A methionine on a helix of FlgB, a flagellar basal body rod protein from Thalassoglobus, sits where two helices of a 94-residue minibinder meet their target. Here we change that minibinder a few residues at a time, comparing each mutant with the parent sequence, meaning the best design so far. Every structure and binding outcome is a computed prediction, with no measurement behind it.

The target: MLQFPEHIERVSVLAEVSELRHRVISHNIANVNTPGYQRLDVSFDEHLFKARRQGQASEGAAPSIVQEPGEITKMDGNNVDIDSEIGHLNQNSMVFQMYSQILSTHLNTMRRALGQ

The starting binder: NKKLKKKKKFVIEMAKDFAELAKDYIEIVKESDNKEIKKLIEEIKKVVKQMNKEVKIAEDDDDGDEDKIEQIEEKIDLIMDLLEEMISVILKLQ

Co-folded model of the target and the binder:
Amino acid sequence: MLQFPEHIERVSVLAEVSELRHRVISHNIANVNTPGYQRLDVSFDEHLFKARRQGQASEGAAPSIVQEPGEITKMDGNNVDIDSEIGHLNQNSMVFQMYSQILSTHLNTMRRALGQ
Amino acid sequence: NKKLKKKKKFVIEMAKDFAELAKDYIEIVKESDNKEIKKLIEEIKKVVKQMNKEVKIAEDDDDGDEDKIEQIEEKIDLIMDLLEEMISVILKLQ
Repeated sequence: MLQFPEHIERVSVLAEVSELRHRVISHNIANVNTPGYQRLDVSFDEHLFKARRQGQASEGAAPSIVQEPGEITKMDGNNVDIDSEIGHLNQNSMVFQMYSQILSTHLNTMRRALGQ
Repeated sequence: NKKLKKKKKFVIEMAKDFAELAKDYIEIVKESDNKEIKKLIEEIKKVVKQMNKEVKIAEDDDDGDEDKIEQIEEKIDLIMDLLEEMISVILKLQ
């Protein structure tokens, strides 16, 4: 059974998480040359988010910003790999576009249903 | 039944909108070498093709049939799930 408001709300939250991720990645890129900087990441469990929506109790469903343990550390202690962060930024931009397309489709369908 | 006829029109319109959305998603990821993405593309194509057949049958049915409408609704829900799964796979890629 179709549940438009539930689908719109779910995708809206996912788009918000993607926007947060964009800001975090941008912050990492801005600090590519900052000595000692440790890159940040967004942690979000989509499966727990969906379980909470179905009336199940869940913890950890909210997005959080975490410090990523460095696999590669530069001489100044910075662990930002600029090529990797640019790749993450491009992927996240695509993901946001895809969520935006779902939201736009829902809204256009509802607009036509309400507007004659 | 006026309520059923209105629901039919809405569901058919939604099905057409989401078929176009699915086509747009496939275009975004068509160059991917990822096995999971390729599998999702094929599954989405299959579901859209079946849904389009069901829409055509429903459009030709003047009486309106609740079972035919529900069948289309199930395909729309499946398409939504597959599109969200595609996004989830993209998020895992490096």

That methionine is the target's Met98. The binder's helix 1 lies along the target from Met94 to Ala113, while its helix 3 reaches from the target's N-terminal residues to Val95 and Tyr99. Replacements are always in the binder.

The first mutant has phenylalanine in place of Met14, lysine in place of Tyr25 and glutamine in place of Glu73. On helix 1, Met14 touches target Phe4 and Thr109, while Tyr25 covers target Met98 and Ile102 and hydrogen-bonds to the Met98 backbone. On helix 3, Glu73 meets target Leu2. Would you expect a stronger or weaker binder?

Prediction: Weaker. No reliable bound arrangement emerges, perhaps partly because a charged lysine suits the greasy Met98 patch poorly.

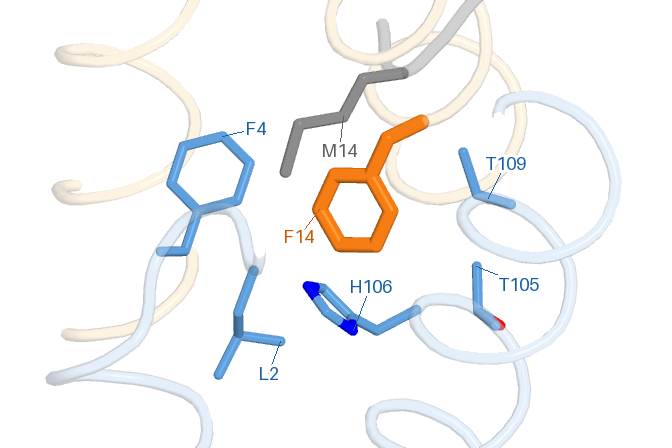
Phenylalanine (orange) in place of Met14 (gray), with target residues including Phe4 and Thr109 in blue. In every panel, a dashed line is a polar contact in that particular model; the text goes by what most predictions agree on, which may be fewer bonds.

On helix 3, take leucine in place of Asp77, which grazes target Leu2 and His7, and serine in place of Met80, which rests against target His7 and His106. Is this mutant predicted to bind less well than the parent sequence?

Prediction: Yes, far less well. Its position on the target is uncertain. Serine may be too small and polar to fill the methionine's space.

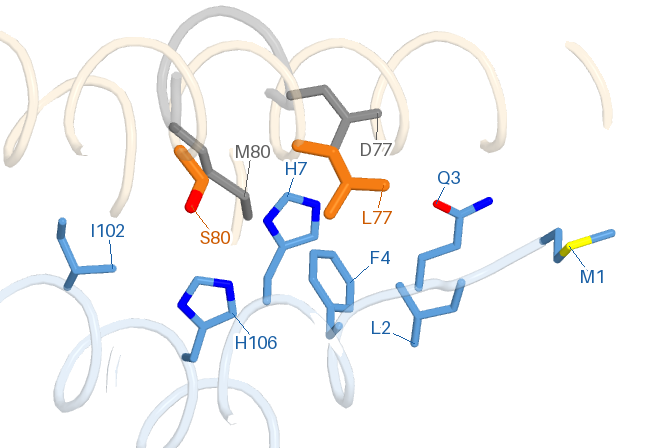
Leucine in place of Asp77 and serine in place of Met80, near target Leu2, His7 and His106.

Next come isoleucine in place of Phe18, phenylalanine in place of Leu21 and tyrosine in place of Ile28. These helix 1 residues track the target helix: Phe18 at Thr105 and His106, Leu21 at Gln101 and Ile102, Ile28 at Met94 and Met98. Should we expect binding to stay intact, or change?

Prediction: Change, much for the worse. No convincing complex forms, possibly because the reshaped side chains no longer mesh with that helix.

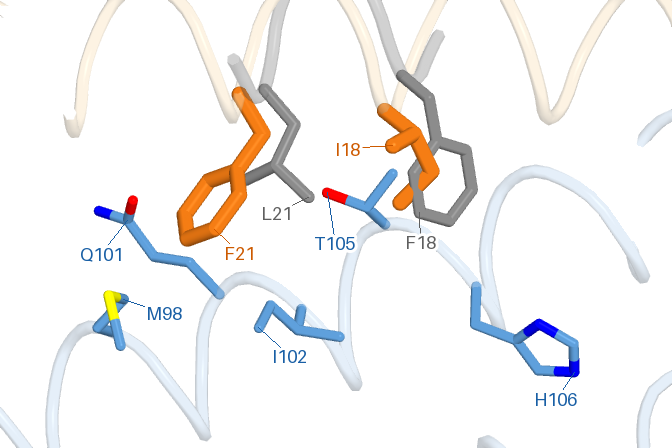
Phenylalanine in place of Leu21 and isoleucine in place of Phe18, beside target Gln101, Ile102, Thr105 and His106.

Binder Asp17 hydrogen-bonds to target Thr109 and forms a salt bridge with Arg112. With tryptophan in place of Asp17, plus asparagine in place of Ile28 beside target Met94 and Met98, would predicted binding be stronger or weaker?

Prediction: Much weaker. The new contacts are unresolved, but giving up both a charge pair and a hydrophobic contact is a plausible cause.

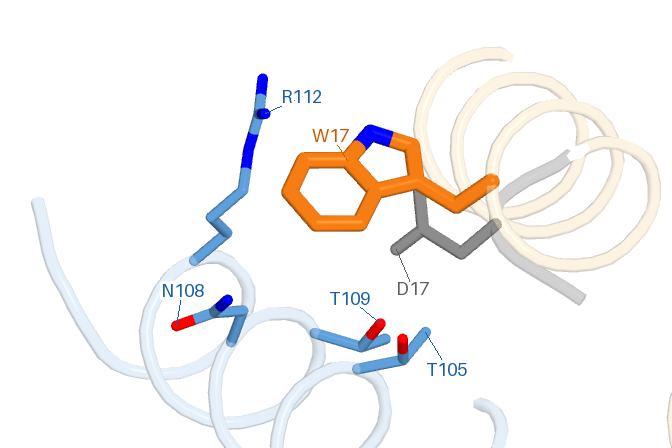
Tryptophan in place of Asp17, near target Thr109 and Arg112.

The same contacts are at stake with threonine in place of Asp17 and serine in place of Ile28. Would modelled binding fall below that of the parent sequence?

Prediction: Yes, far below. The binder again lacks a dependable placement. Threonine has no charge to offer target Arg112, and serine probably covers little of the target's methionines.

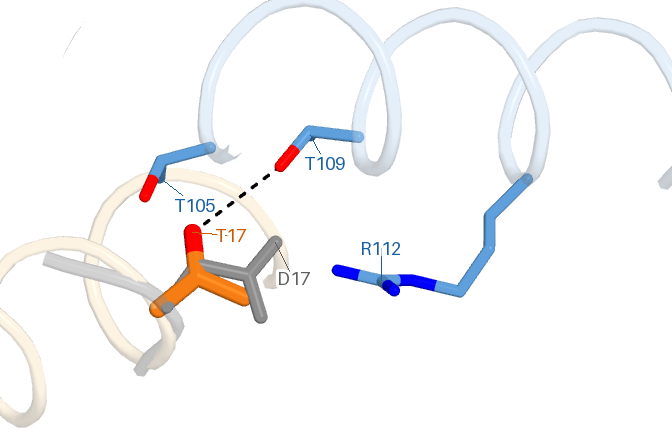
Threonine in place of Asp17, with target Thr105, Thr109 and Arg112.

Now consider alanine in place of Phe18, leucine in place of Ile87 and isoleucine in place of Ser88. Phe18 leans on target Thr105 and His106. On helix 3, Ile87 nestles among target Val95, Met98 and Tyr99, and Ser88 hydrogen-bonds to target Glu46. Should we expect binding to hold or shift?

Prediction: Shift, sharply for the worse. No clear binding mode appears. Removing the ring could leave a cavity, though the helix 3 replacements may also contribute.

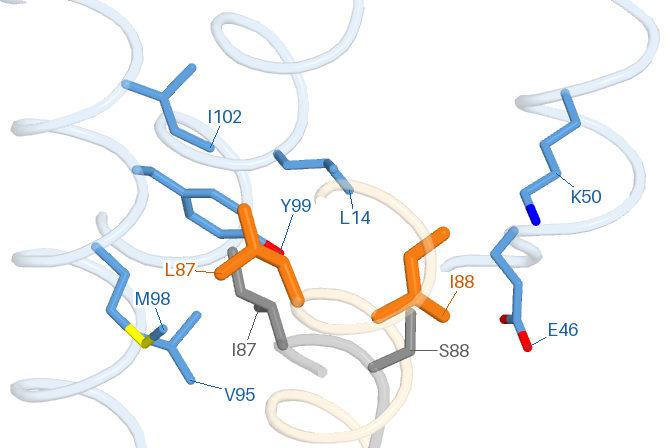
Leucine in place of Ile87 and isoleucine in place of Ser88, near target Glu46, Val95, Met98 and Tyr99.

Suppose we put glutamine in place of Leu21, which touches target Gln101 and Ile102, and glutamate in place of Ile87, which touches target Val95, Met98 and Tyr99. Is the predicted result a stronger or weaker binder?

Prediction: Far weaker. The model cannot settle on a complex. Burying polar groups, especially a charge, against these largely hydrophobic surfaces is probably costly.

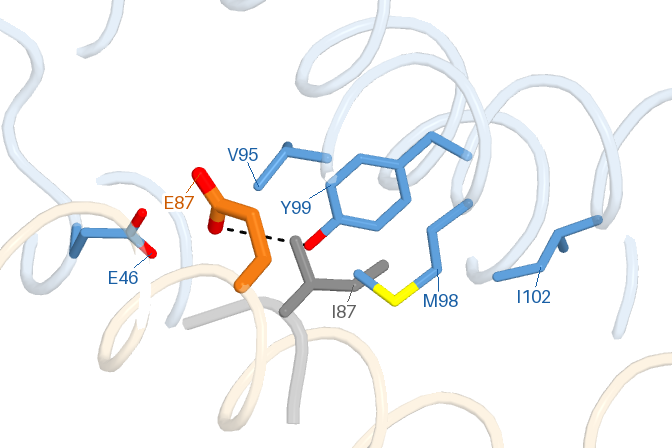
Glutamate in place of Ile87, facing target Val95, Met98 and Tyr99.

Another mutant has asparagine in place of Tyr25, the ring over target Met98 and Ile102, and leucine in place of Asp77, at the fringe of target Leu2 and His7. Would it be expected to bind less well?

Prediction: No, about as well. Asn25 touches target Met98 and hydrogen-bonds to Gln101, and Leu77 meets target Leu2, perhaps offsetting hydrogen bonds lost elsewhere. This tolerance of Leu77 casts suspicion on Ser80 in the earlier pairing. The starting design remains the parent sequence.

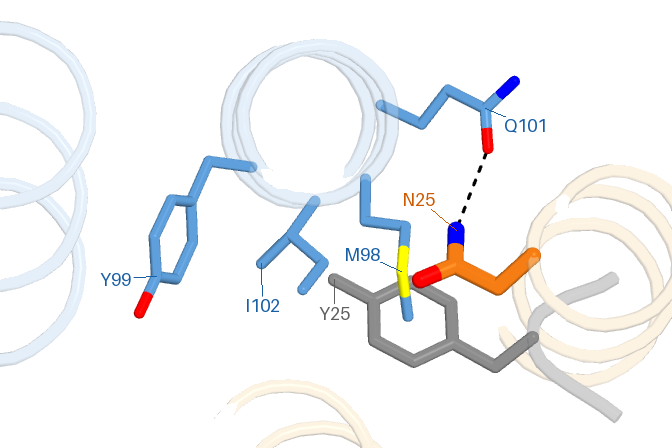
Asparagine in place of Tyr25, beside target Met98, Gln101 and Ile102.

Try alanine in place of Leu21, next to target Gln101 and Ile102, with phenylalanine in place of Leu91, which rests on target Val95. Should we expect binding to be preserved or altered?

Prediction: Altered, greatly for the worse. There is no trustworthy structure to inspect, but a gap at binder position 21 or crowding at 91 could be responsible.

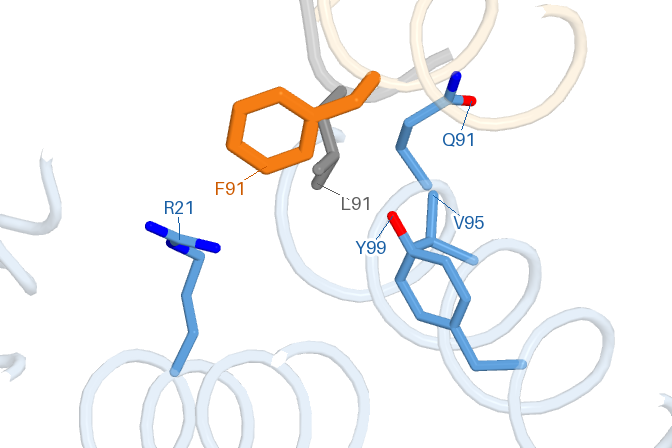
Phenylalanine in place of Leu91, near target Gln91, Val95 and Tyr99.

Binder Phe10 lies against target Phe4, Thr109 and Ala113. With tyrosine in place of Phe10, and lysine in place of Leu21 opposite target Gln101 and Ile102, would you predict stronger or weaker binding?

Prediction: Much weaker. The bound geometry is uncertain. A buried lysine charge seems a likely liability, although the added hydroxyl cannot be cleared.

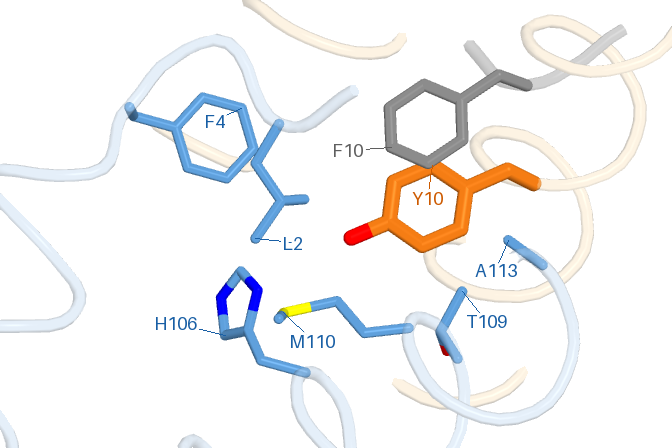
Tyrosine in place of Phe10, among target Phe4, Thr109, Met110 and Ala113.

Here we have leucine in place of Phe10, arginine in place of Met14 and valine in place of Ile87. Phe10 and Met14 share target Phe4 and Thr109, while Ile87 meets target Val95, Met98 and Tyr99. Is this mutant predicted to bind less well?

Prediction: Yes, less well. Arg14 and Val87 keep their predecessors' partners, but Leu10 reaches only target Ala113. Looser packing by the smaller side chains may explain the loss, as may arginine's charge.

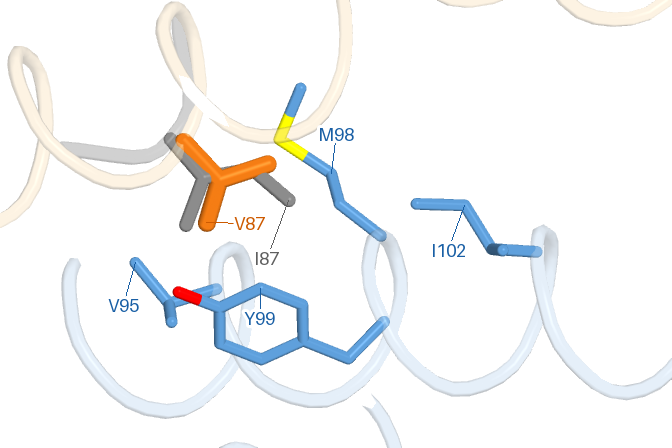
Valine in place of Ile87, against target Val95, Met98 and Tyr99.

Take methionine in place of Glu13, phenylalanine in place of Leu21 and arginine in place of Ile90. Glu13 pairs with target Arg112, Leu21 contacts target Gln101 and Ile102, and Ile90 touches target Met98. Should we expect binding to stay intact?

Prediction: No, it changes much for the worse. No credible complex results. Extra bulk at position 21 and a charge beside target Met98 are both reasonable suspects.

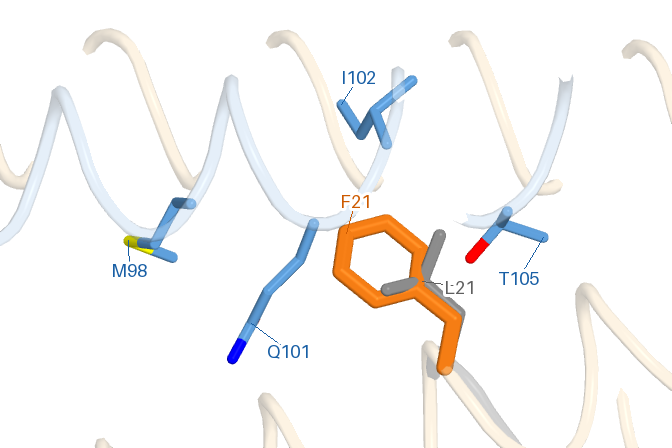
Phenylalanine in place of Leu21, overlaid on the parent sequence's bound structure near target Gln101, Ile102 and Thr105.

Now put histidine in place of Tyr25, leucine in place of Glu84 and isoleucine in place of Leu91. Tyr25 hydrogen-bonds to the target's Met98 backbone, Glu84 makes a salt bridge with target Arg10, and Leu91 touches target Val95. Is modelled binding stronger or weaker?

Prediction: Much stronger, and this mutant becomes the parent sequence. His25 keeps the backbone bond and adds contact with target Gln101, Leu84 trades the salt bridge for packing against target His7, and Ile91 stays on Val95. Binder Val29 also reaches target Met98. A snugger, more hydrophobic interface may be the reason, but no single replacement can claim the credit.

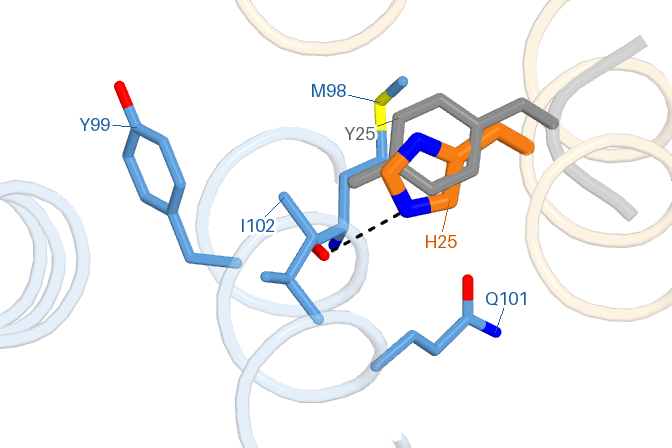
Histidine in place of Tyr25, with target Met98, Gln101 and Ile102.

The next mutant has leucine in place of Met80, phenylalanine in place of Leu84 and proline in place of Gln94. Met80 now touches target Phe4, His7 and Ile102, Leu84 shares His7, and the binder's terminal Gln94 meets target Gln91. Would you expect it to bind less well?

Prediction: No, about as well, so the parent sequence stays. Leu80 contacts target His7 and His106, and Phe84 spreads over target Arg10, Val11, Leu14, Tyr99 and Ile102. Losses may balance that gain: Pro94 has no lasting partner, and binder Asp81 drops its hydrogen bond to target His7.

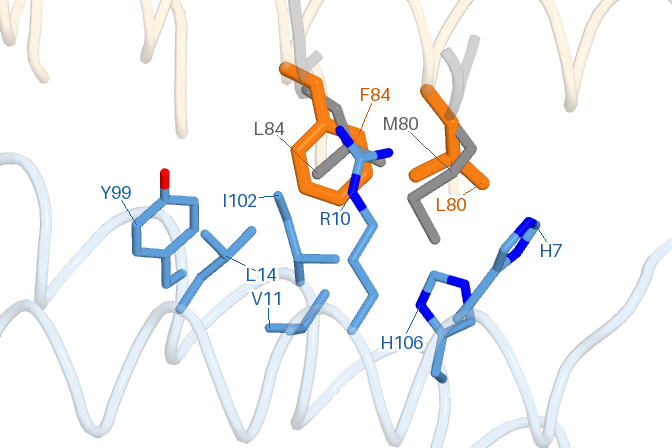
Phenylalanine in place of Leu84 and leucine in place of Met80, near target His7, Arg10, Val11 and Tyr99.

Consider histidine in place of Lys6, asparagine in place of Asp17 and arginine in place of Glu73. Lys6 makes no consistent contact, Asp17 pairs with target Arg112, and Glu73 touches target Leu2. Should we expect binding to hold or change?

Prediction: Change, for the worse. His6 remains unengaged and Arg73 still meets Leu2. Asn17 hydrogen-bonds to target Thr109 and Arg112 but cannot form the salt bridge, suggesting that the negative charge matters.

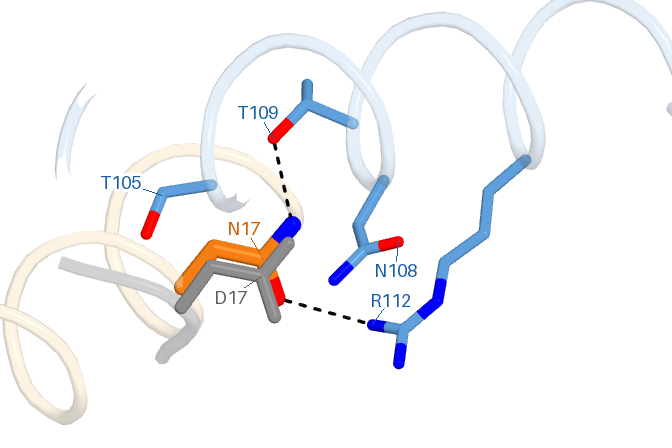
Asparagine in place of Asp17, beside target Thr109 and Arg112.

Binder Leu21 currently rests on target Gln101, Ile102 and Thr105, Val29 on target Met98, and Gln94 on target Gln91. With glutamine in place of Leu21, lysine in place of Val29 and tyrosine in place of Gln94, is predicted binding stronger or weaker?

Prediction: Far weaker. The binder cannot be placed with any certainty, plausibly because polar side chains interrupt helix 1's hydrophobic face.

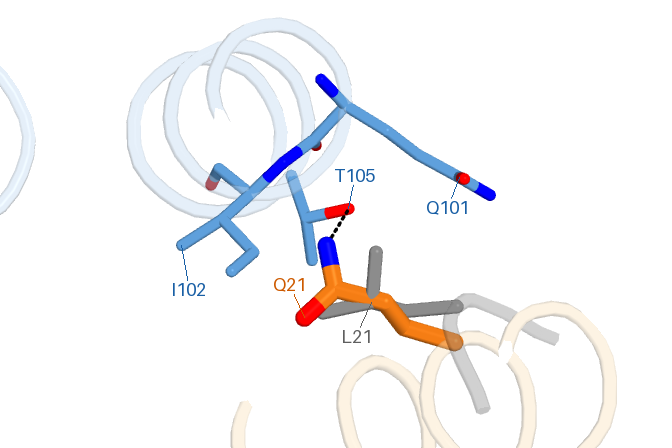
Glutamine in place of Leu21, facing target Gln101, Ile102 and Thr105.

Next are phenylalanine in place of His25, glutamine in place of Ile28 and asparagine in place of Gln94. His25 bonds to the target's Met98 backbone, Ile28 touches target Met94, Gln97 and Met98, and Gln94 meets target Gln91. Is this mutant predicted to bind less well?

Prediction: No, about as well, and it is not carried forward. Phe25 keeps the ring's packing without the backbone bond, and Asn94 stays by Gln91. Gln28 still touches Met98 and hydrogen-bonds to target Gln101, which may compensate.

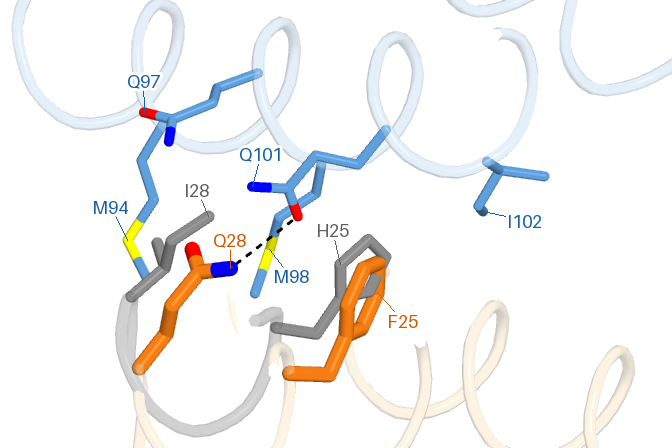
Phenylalanine in place of His25 and glutamine in place of Ile28, near target Met94, Met98 and Gln101.

Binder Glu13 has a salt bridge to target Arg112, and Asp81 a hydrogen bond to target His7. Should we expect leucine in place of Glu13 and isoleucine in place of Asp81 to leave binding intact, or change it?

Prediction: Change it, for the better, and both replacements join the parent sequence. Leu13 lies across target Thr109, Arg112 and Ala113, while Ile81 only brushes His7. Binder Asp77 now hydrogen-bonds to His7, and Asp17 regains its bond to Thr109. Broader hydrophobic contact may help while Asp17 still answers the arginine's charge, though neither replacement is tested alone.

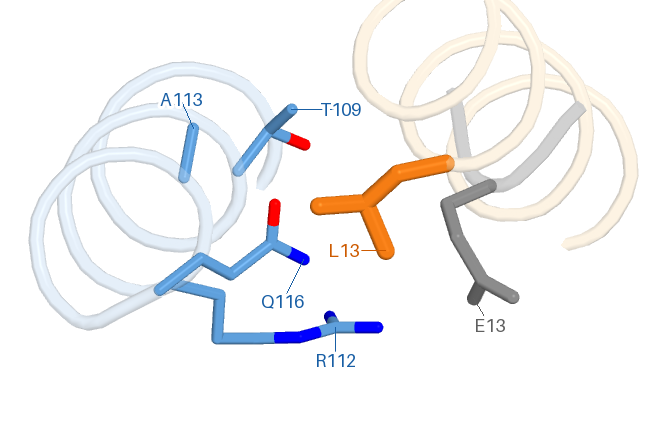
Leucine in place of Glu13, with target Thr109, Arg112 and Ala113.

Take valine in place of Phe10, tyrosine in place of His25 and glutamate in place of Asp77. Phe10 now touches target Met110 and Ala113, His25 hydrogen-bonds to target Gln101 and the Met98 backbone, and Asp77 to target His7. Would you predict a stronger or weaker binder?

Prediction: Neither; it is comparable, and the parent sequence stands. Val10 touches only Ala113, but Tyr25 preserves the backbone bond and Glu77 the bond to His7, probably leaving enough of the interface intact. Tyrosine's uneventful return hints that the earlier large gain did not depend on histidine alone.

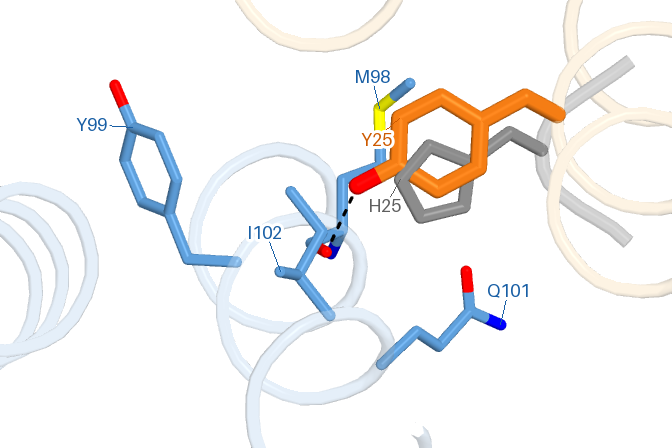
Tyrosine in place of His25, beside target Met98, Gln101 and Ile102.

The best design overall carries Leu13, His25, Ile81, Leu84 and Ile91. Its interface is modelled with confidence, and it is predicted to bind far better than the starting design.

Its sequence: NKKLKKKKKFVILMAKDFAELAKDHIEIVKESDNKEIKKLIEEIKKVVKQMNKEVKIAEDDDDGDEDKIEQIEEKIDLIMILLLEMISVIIKLQ

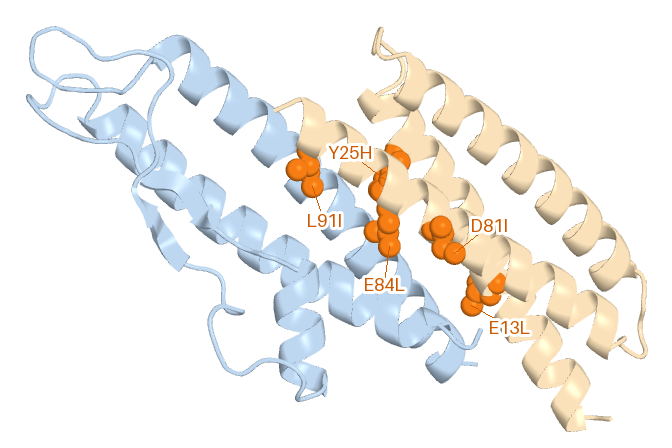
The final complex, with the target pale blue, the binder pale orange and side chains that differ from the start as orange spheres.

For this target, the predictions favor a continuous hydrophobic face on helix 1, running through binder Met14, Phe18 and Leu21. Every mutant that replaces Phe18 or Leu21 fares far worse, although always with other replacements alongside. Around target Met98, they favor an uncharged residue at binder position 25, where several rings and asparagine are tolerated, and aliphatic side chains at 28, 29, 87, 90 and 91, with glutamine also acceptable at 28.

Near target Arg112, the preferred combination is a negative charge at binder position 17 with leucine at 13. Facing the target's N-terminal helix, it is methionine or leucine at binder position 80 and leucine or phenylalanine at 84, with an acidic residue at 77 to hydrogen-bond to target His7. The salt bridges from binder positions 13 and 84 appear dispensable. The predictions argue against losing the one from Asp17, resizing Leu21 or making it polar, shrinking Phe18, putting serine at 80, or bringing charges into the patch around target Met98.